A three-helix minibinder against a DUF306 domain

The surface that concerns us is a stretch of beta strands and neighbouring loops on a DUF306 domain-containing protein from Alphaproteobacteria. It mixes hydrophobic side chains with asparagines and glutamates, and a 65-residue minibinder was modelled across it. Nothing here rests on binding measurements; every structure and outcome was computed.

The target had this sequence: MRAFLIAAAAMATCITSASAQSRDAFEGTWAFQTSSYGTEQVGAIMSGAAVISRARGGRYTIRLISNERLVNRETGESAFLTARQACTGENSDGQFTISCQMAEPLEGYEADNFVLQQGETDQLVGVLSSNTSSQVTFSRLR

The binder started as: DFKQELYHFVRFAVYMPDKMTEDELEKLKELAEEFLKNGVDEDDPKDRMLKKMAKKFLKIAEEKQ

Folding the sequences together gives this model.
């Protein structure tokens, strides 16, 4: 019985280890959301989705859709800015940097950048870095 | 931060001009004019975008008179 359990665990461990090594930490479909940002006059929060695909040389291609909600804090009215962005990602020593360009022009919208690290399982955490800065979490969907 | 206040405020105002109070329009006009007079770093792409938005807002504000 003890030899059975040890042998079965070793085989399962090997299979699990090989499967884990085959899955890219950054490839996948991700939902993201920022913490609140903005000012006393106009608040903001951004959410969206990103499809991250492995490219050559430790680089990634990314299709990103963001929805920034601007809230006039005095009136409670909201504006929504939806941006389609084409991005590149690069992993350098566990820091995953996303640099975006607007796929289609949107007046008053600056392309977004992200600096991320792996968080909990199927999670990337870090900062949105553009004209403003905010905490951001990416949660894997697929 | 003065530029952060302008950045968020002017983008809301350009997209939702009819959802601004009179006091907000006046405050934003002051911010935009001060930025355009003294604050623009032409070598900074972020400031160039903000300059365009500030000018667009001031034109919208003139047309609402």
């Amino acid at each position: 019985m003890r030899a059975f359990l040890i042998a079965a665990a070793a085989m399962a461990t090997c299979i699990t280890s090989a499967s884990a090594q085959s899955r890219d930490a950054f490839e996948g479909t991700w939902a993201f959301q920022t913490s609140s940002y903005g000012t006393e006059q106009v608040g903001a929060i951004m959410s969206g989705a990103a499809v991250i695909s492995r490219a050559r040389g430790g680089r990634y291609t990314i299709r990103l859709i963001s929805n920034e909600r601007l809230v006039n804090r005095e009136t409670g009215e909201s504006a929504f800015l939806t941006a389609r962005q084409a991005c590149t990602g690069e992993n350098s020593d566990g820091q995953f940097t996303i640099s975006c360009q607007m796929a289609e022009p949107l007046e008053g919208y600056e392309a977004d950048n992200f600096v991320l690290q792996q968080g909990e399982t199927d999670q990337l955490v870090g900062v949105l870095s553009s004209n403003t800065s905010s905490q951001v979490t990416f949660s894997r969907l697929r | 931060d003065f530029k952060q206040e302008l950045y968020h405020f002017v983008r809301f105002a350009v997209y939702m001009p009819d959802k601004m109070t009179e006091d907000e329009l006046e405050k934003l006009k002051e911010l935009a004019e001060e930025f355009l007079k003294n604050g623009v770093d032409e070598d900074d792409p972020k400031d160039r975008m903000l300059k365009k938005m500030a000018k667009k807002f001031l034109k919208i504000a003139e047309e609402k008179q």

The binder's first helix lay across the target's Val42, Leu70, Ala79 and Leu81. The following loop and second helix met the target around Asn72, while the third helix faced the stretch from Glu107 to Glu110 and the loop bearing Asn131. Each candidate carried one replacement in the binder and was compared with the best design so far, which I will call the template.

We begin with F12R. The binder's Phe12, in the first helix, rested against the target's Val42, Leu70, Asn72, Glu77, Ser78 and Ala79. Predicted binding was greatly diminished, and the starting design remained the template. No reliable bound arrangement emerged. Arginine probably could not supply the broad nonpolar face that this patch received from the ring.

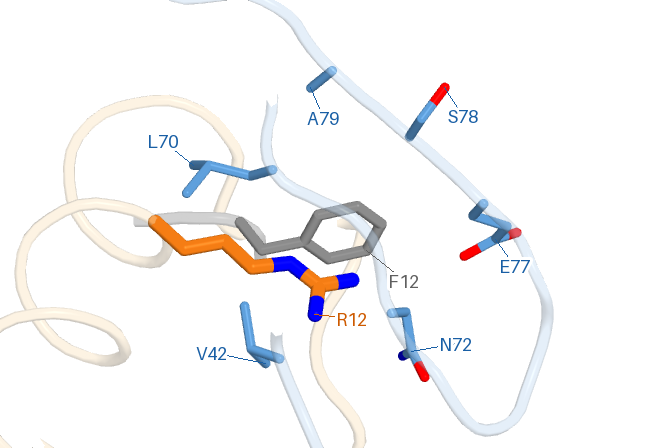
F12R beside the target's Val42, Leu70, Asn72 and Ala79, with the old side chain gray, the new one orange and target residues blue. Only one of the repeated predictions is pictured each time, with dashes for its possible hydrogen bonds; only those that persist from model to model count as bonds in the text.

The next candidate was K19S. The binder's Lys19, in the loop after the first helix, leaned on the target's Glu77 and hydrogen-bonded to Asn72 through its own backbone. According to the prediction, the replacement left the binder about as good at holding the target, and it was not adopted. Serine kept both contacts and added a hydrogen bond to Glu77, while the binder's Thr21 settled against the target's Glu74. A backbone bond needs no particular side chain, which may explain the tolerance.

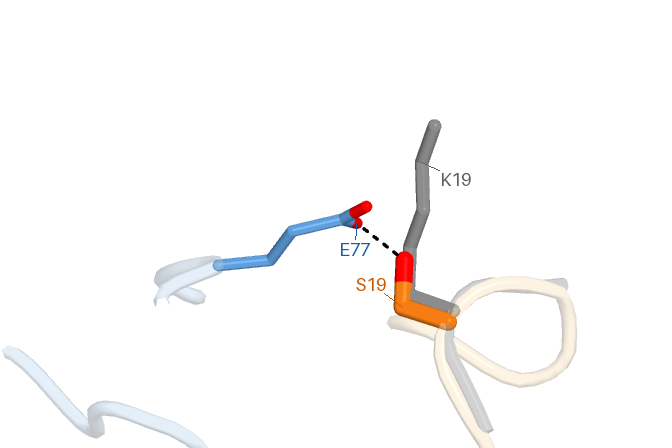
K19S beside the target's Glu77.

In the same loop came T21S, at a threonine that only grazed the target's Glu74 and Thr75. In terms of binding, this candidate was expected to be inferior to the template, and it was dropped. Serine still brushed Glu74 but no longer Thr75. So faint a contact hardly explains the result.

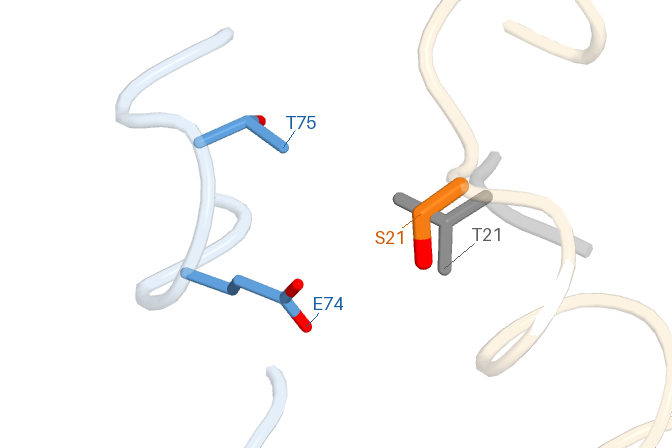
T21S near the target's Glu74 and Thr75.

R11N took us back to the first helix, where Arg11 formed a salt bridge with the target's Glu68 and lay against Leu70 and Gly108. Predicted affinity went down sharply, and the template stood. The variant could not be placed on the target with confidence. Asparagine is short and neutral, so it likely lacked both the reach and the charge to pair with Glu68.

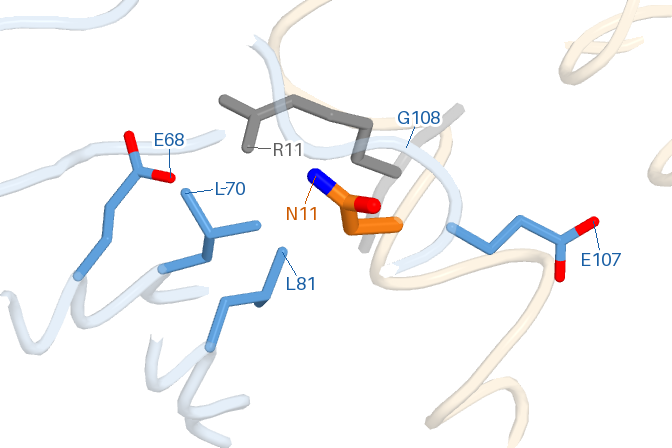
R11N, laid onto the earlier design's pose, with the target's Glu68, Leu70 and Gly108.

Now consider K46R, in the third helix. Lys46 touched the target's Glu110 and Asn131 and hydrogen-bonded to the backbone of Ser130. Modelled binding was essentially unaffected, so the lysine stayed. Arginine kept the Ser130 bond, formed a salt bridge with Glu110 and hydrogen-bonded to Asn131, and the binder's Met49 also reached Glu110. Why did that bring no gain? Perhaps these polar bonds merely replaced ones already made with water.

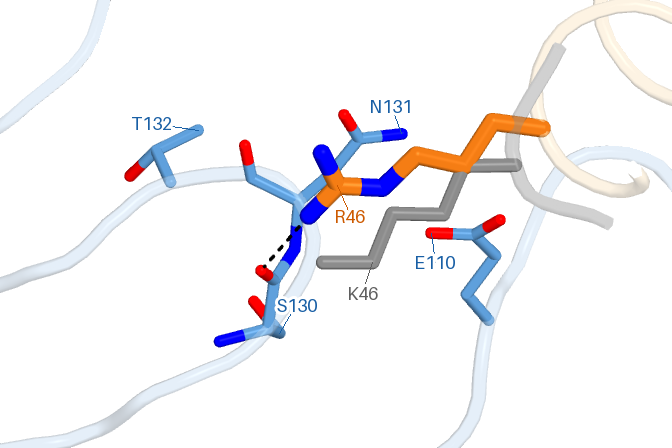
K46R among the target's Glu110, Ser130 and Asn131.

With Y15F we return to the first helix. Tyr15 rested on the target's Leu81 and hydrogen-bonded to the backbone of Glu107. The prediction made this candidate far worse at holding the target, and it was set aside. No dependable pose was found. Phenylalanine differs from tyrosine only by the hydroxyl, so the bond to the target's backbone was probably an important anchor.

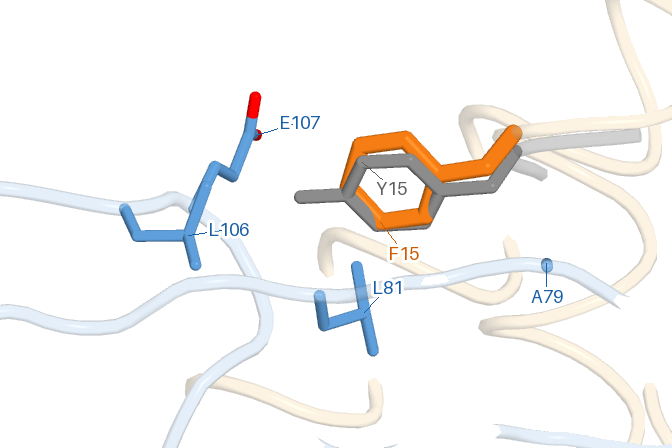
Y15F with the target's Ala79, Leu81, Leu106 and Glu107.

R11F put an aromatic ring in place of the arginine that paired with the target's Glu68 and touched Leu70 and Gly108. As a binder, this candidate was predicted to be far inferior to the template, which was retained. Again the bound position was uncertain. Neither a small polar side chain nor a large nonpolar one had substituted for arginine, which suggested that a positive charge able to reach Glu68 mattered.

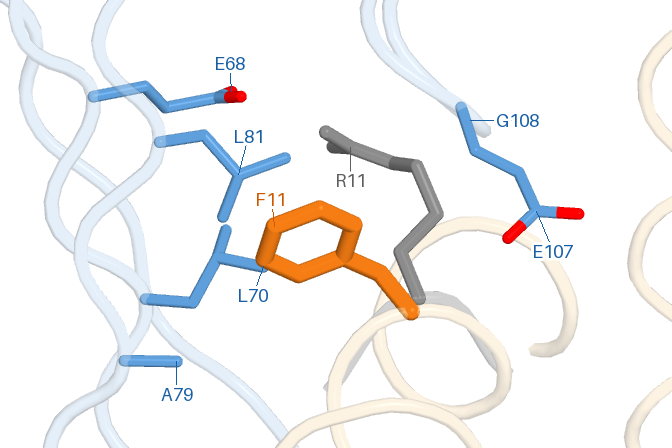
R11F, overlaid on the earlier design's pose, with the target's Glu68, Leu70 and Leu81.

In the second helix we have E24S. The binder's Glu24 hydrogen-bonded to the target's Asn72 and pressed against Glu74, bringing like charges close together. Computed affinity dropped steeply, and the glutamate was kept. Ser24 and the binder's Thr21 both hydrogen-bonded to Glu74, but the link from position 24 to Asn72 was gone. That link, along with the longer side chain's packing, apparently outweighed any relief from repulsion.

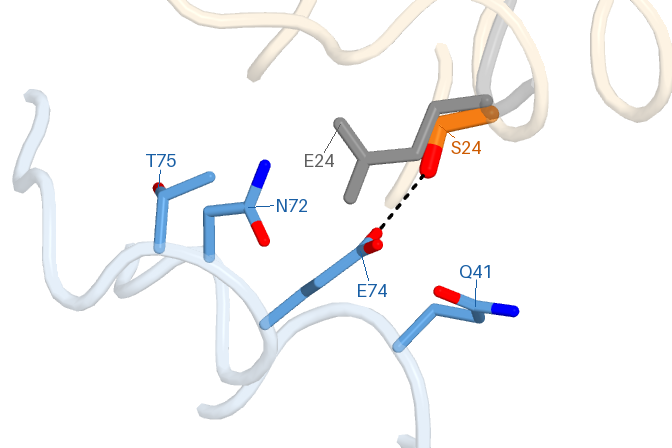
E24S near the target's Gln41, Asn72, Glu74 and Thr75.

The candidate K51I altered a lysine in the third helix that had no persistent contact with the target. Predicted binding was enhanced, and this candidate became the template. Isoleucine made no lasting contact either, although the binder's Met49 now lay against the target's Glu110. That contact had also appeared with K46R, without benefit, so the interface does not readily explain the gain. Isoleucine may have steadied the binder's own fold.

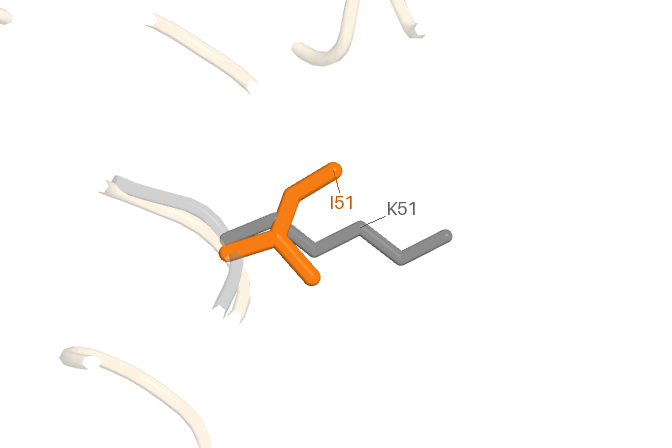
K51I, with no target residue close enough to be drawn.

On this template, M16F changed the loop residue just past the first helix, a methionine resting on the target's Ala79. According to the prediction, it made the binder much worse at holding the target, and it was not carried forward. The ring reached Leu81 as well as Ala79, the binder's Tyr15 met Leu106, and its Lys19 bonded to the backbone of Ser78. However, the binder's Arg11 lost Leu70, and its Phe12 lost Glu77 and Ser78. The rigid ring seems to have shifted the first helix out of its seat.

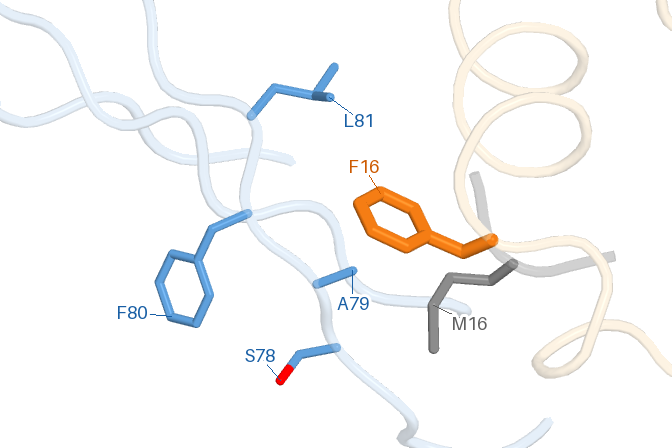
M16F beside the target's Ser78, Ala79, Phe80 and Leu81.

K56R concerned a third-helix lysine that lay against the target's Glu107 and formed a salt bridge with it. In predicted binding, the candidate was inferior to the template, so lysine remained. Arginine preserved both interactions, leaving no obvious explanation in the contacts. Keeping the charge was evidently not enough.

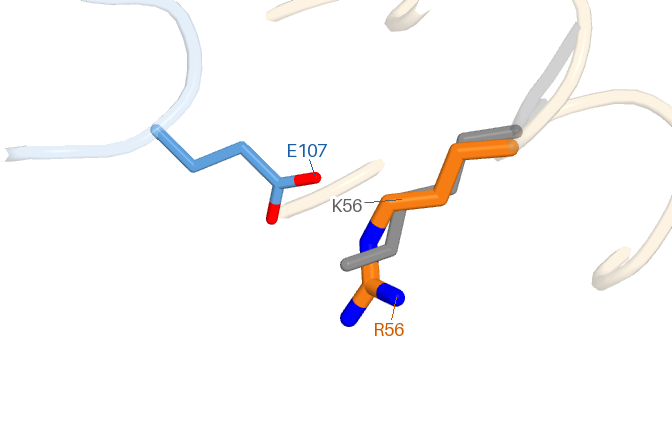
K56R beside the target's Glu107.

Next came K52G, at another third-helix lysine with no regular contact with the target. Expected affinity went down, and the replacement was discarded. Glycine made no steady contact either. Because glycine tends to destabilize helices, it may have loosened the one that presented the binder's Met49, Met53 and Lys56 to the target.

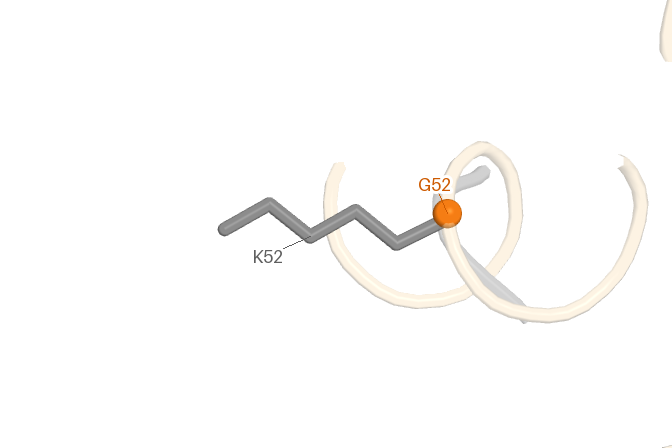
K52G, with no target residue near enough to appear.

Let us turn to H8F in the first helix, where histidine sat against the target's Tyr37, Gly38, Val42 and Thr132. Modelled binding was enhanced, and this candidate, still carrying K51I, became the template. Phenylalanine kept those neighbours and also reached Thr39, Ala44 and Leu70. The slightly larger, nonpolar ring probably filled this fairly hydrophobic recess better, without burying histidine's polar nitrogens.

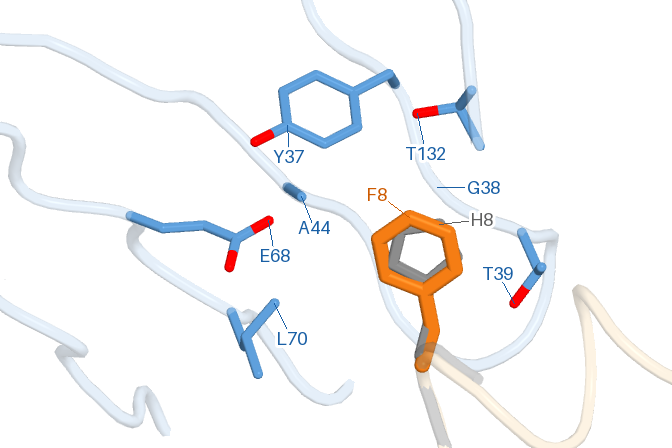
H8F among the target's Tyr37, Gly38, Thr39, Ala44, Leu70 and Thr132.

M16F was then tried with Phe8 in place, the methionine still resting on the target's Ala79. The prediction made the binder far worse at holding the target, and the template was unchanged. As before, the ring added Leu81, Tyr15 gained the target's Leu106, and Lys19 bonded to the backbone of Ser78. The binder's Arg11 lost Leu70 and traded a hydrogen bond to the backbone of Gly108 for simple packing there, while Phe12 lost Ser78. The repeat strengthened the inference that a ring here disturbed its neighbours.

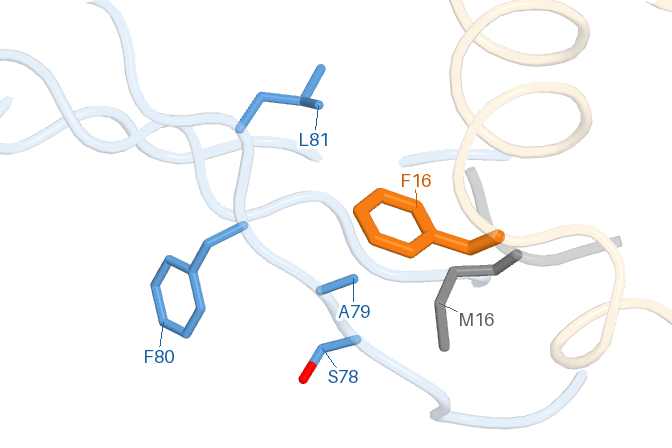
M16F with the target's Ser78, Ala79, Phe80 and Leu81.

In M49S, the residue replaced was a third-helix methionine lying against the target's Gly108 and Glu110. For binding, this candidate was computed to be far inferior to the template, and methionine was retained. Serine hydrogen-bonded to Glu110 but gave up the packing. A small hydroxyl presumably could not make up for a long nonpolar side chain covering that loop.

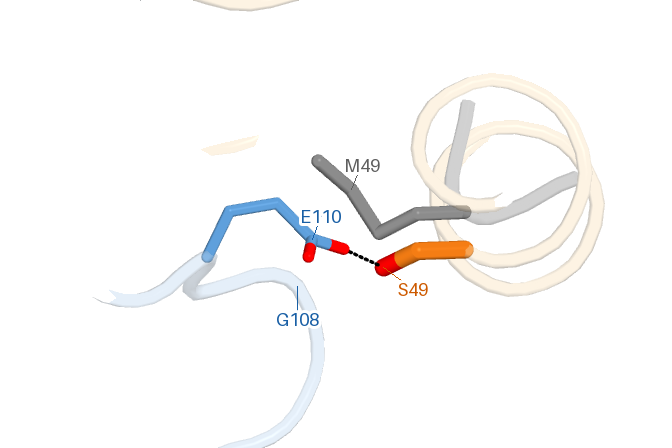
M49S beside the target's Gly108 and Glu110.

F12E revisited the binder's ring that spanned the target's Val42, Leu70, Asn72, Glu77, Ser78 and Ala79. Predicted affinity fell a long way, and the template held. No trustworthy complex was obtained. Since both charges had now fared badly here, the likely common cause was the loss of the nonpolar ring, though repulsion from Glu77 could have added to it.

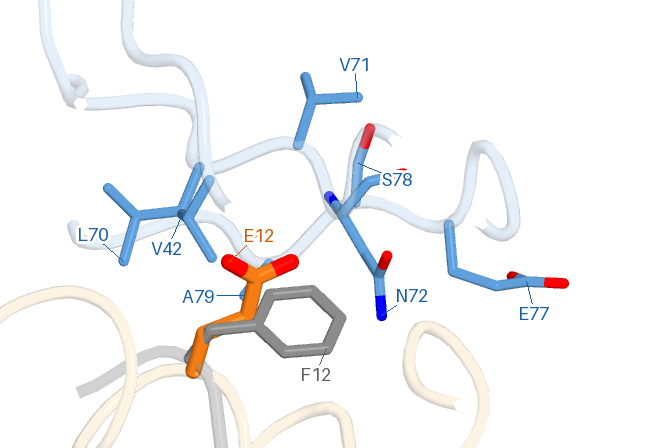
F12E, placed on the earlier design's pose, with the target's Val42, Leu70, Asn72, Glu77 and Ala79.

The best design overall therefore carried K51I and H8F. It was predicted to bind better than the starting design, and its interface was modelled with confidence.

Its sequence was: DFKQELYFFVRFAVYMPDKMTEDELEKLKELAEEFLKNGVDEDDPKDRMLIKMAKKFLKIAEEKQ

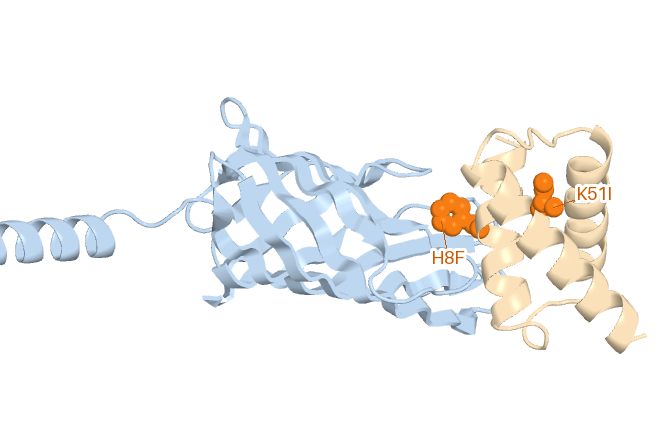
The whole final complex, with the target pale blue, the binder pale orange and the side chains that differ from the start as orange spheres.

So what did this target want from a binder? The predictions favored a first helix with phenylalanines at positions 8 and 12, covering the target's Val42 and Leu70. Beside them, they favored Arg11 reaching the target's Glu68 and Tyr15 offering its hydroxyl to the backbone of Glu107. Around that centre, the binder did best with flexible Met16 on the target's Ala79, Glu24 bonded to Asn72, Met49 over Gly108 and Glu110, and Lys56 paired with Glu107. Threonine was preferred to serine at binder position 21 and, away from the interface, isoleucine to lysine at 51. Positions 19 and 46 tolerated the polar alternatives tried.

The predictions argued against a charge at binder position 12, a neutral residue at 11, a ring at 16 and glycine at 52. Above all, they favored keeping the central packing and its polar anchors intact over trading them for new contacts at the edges.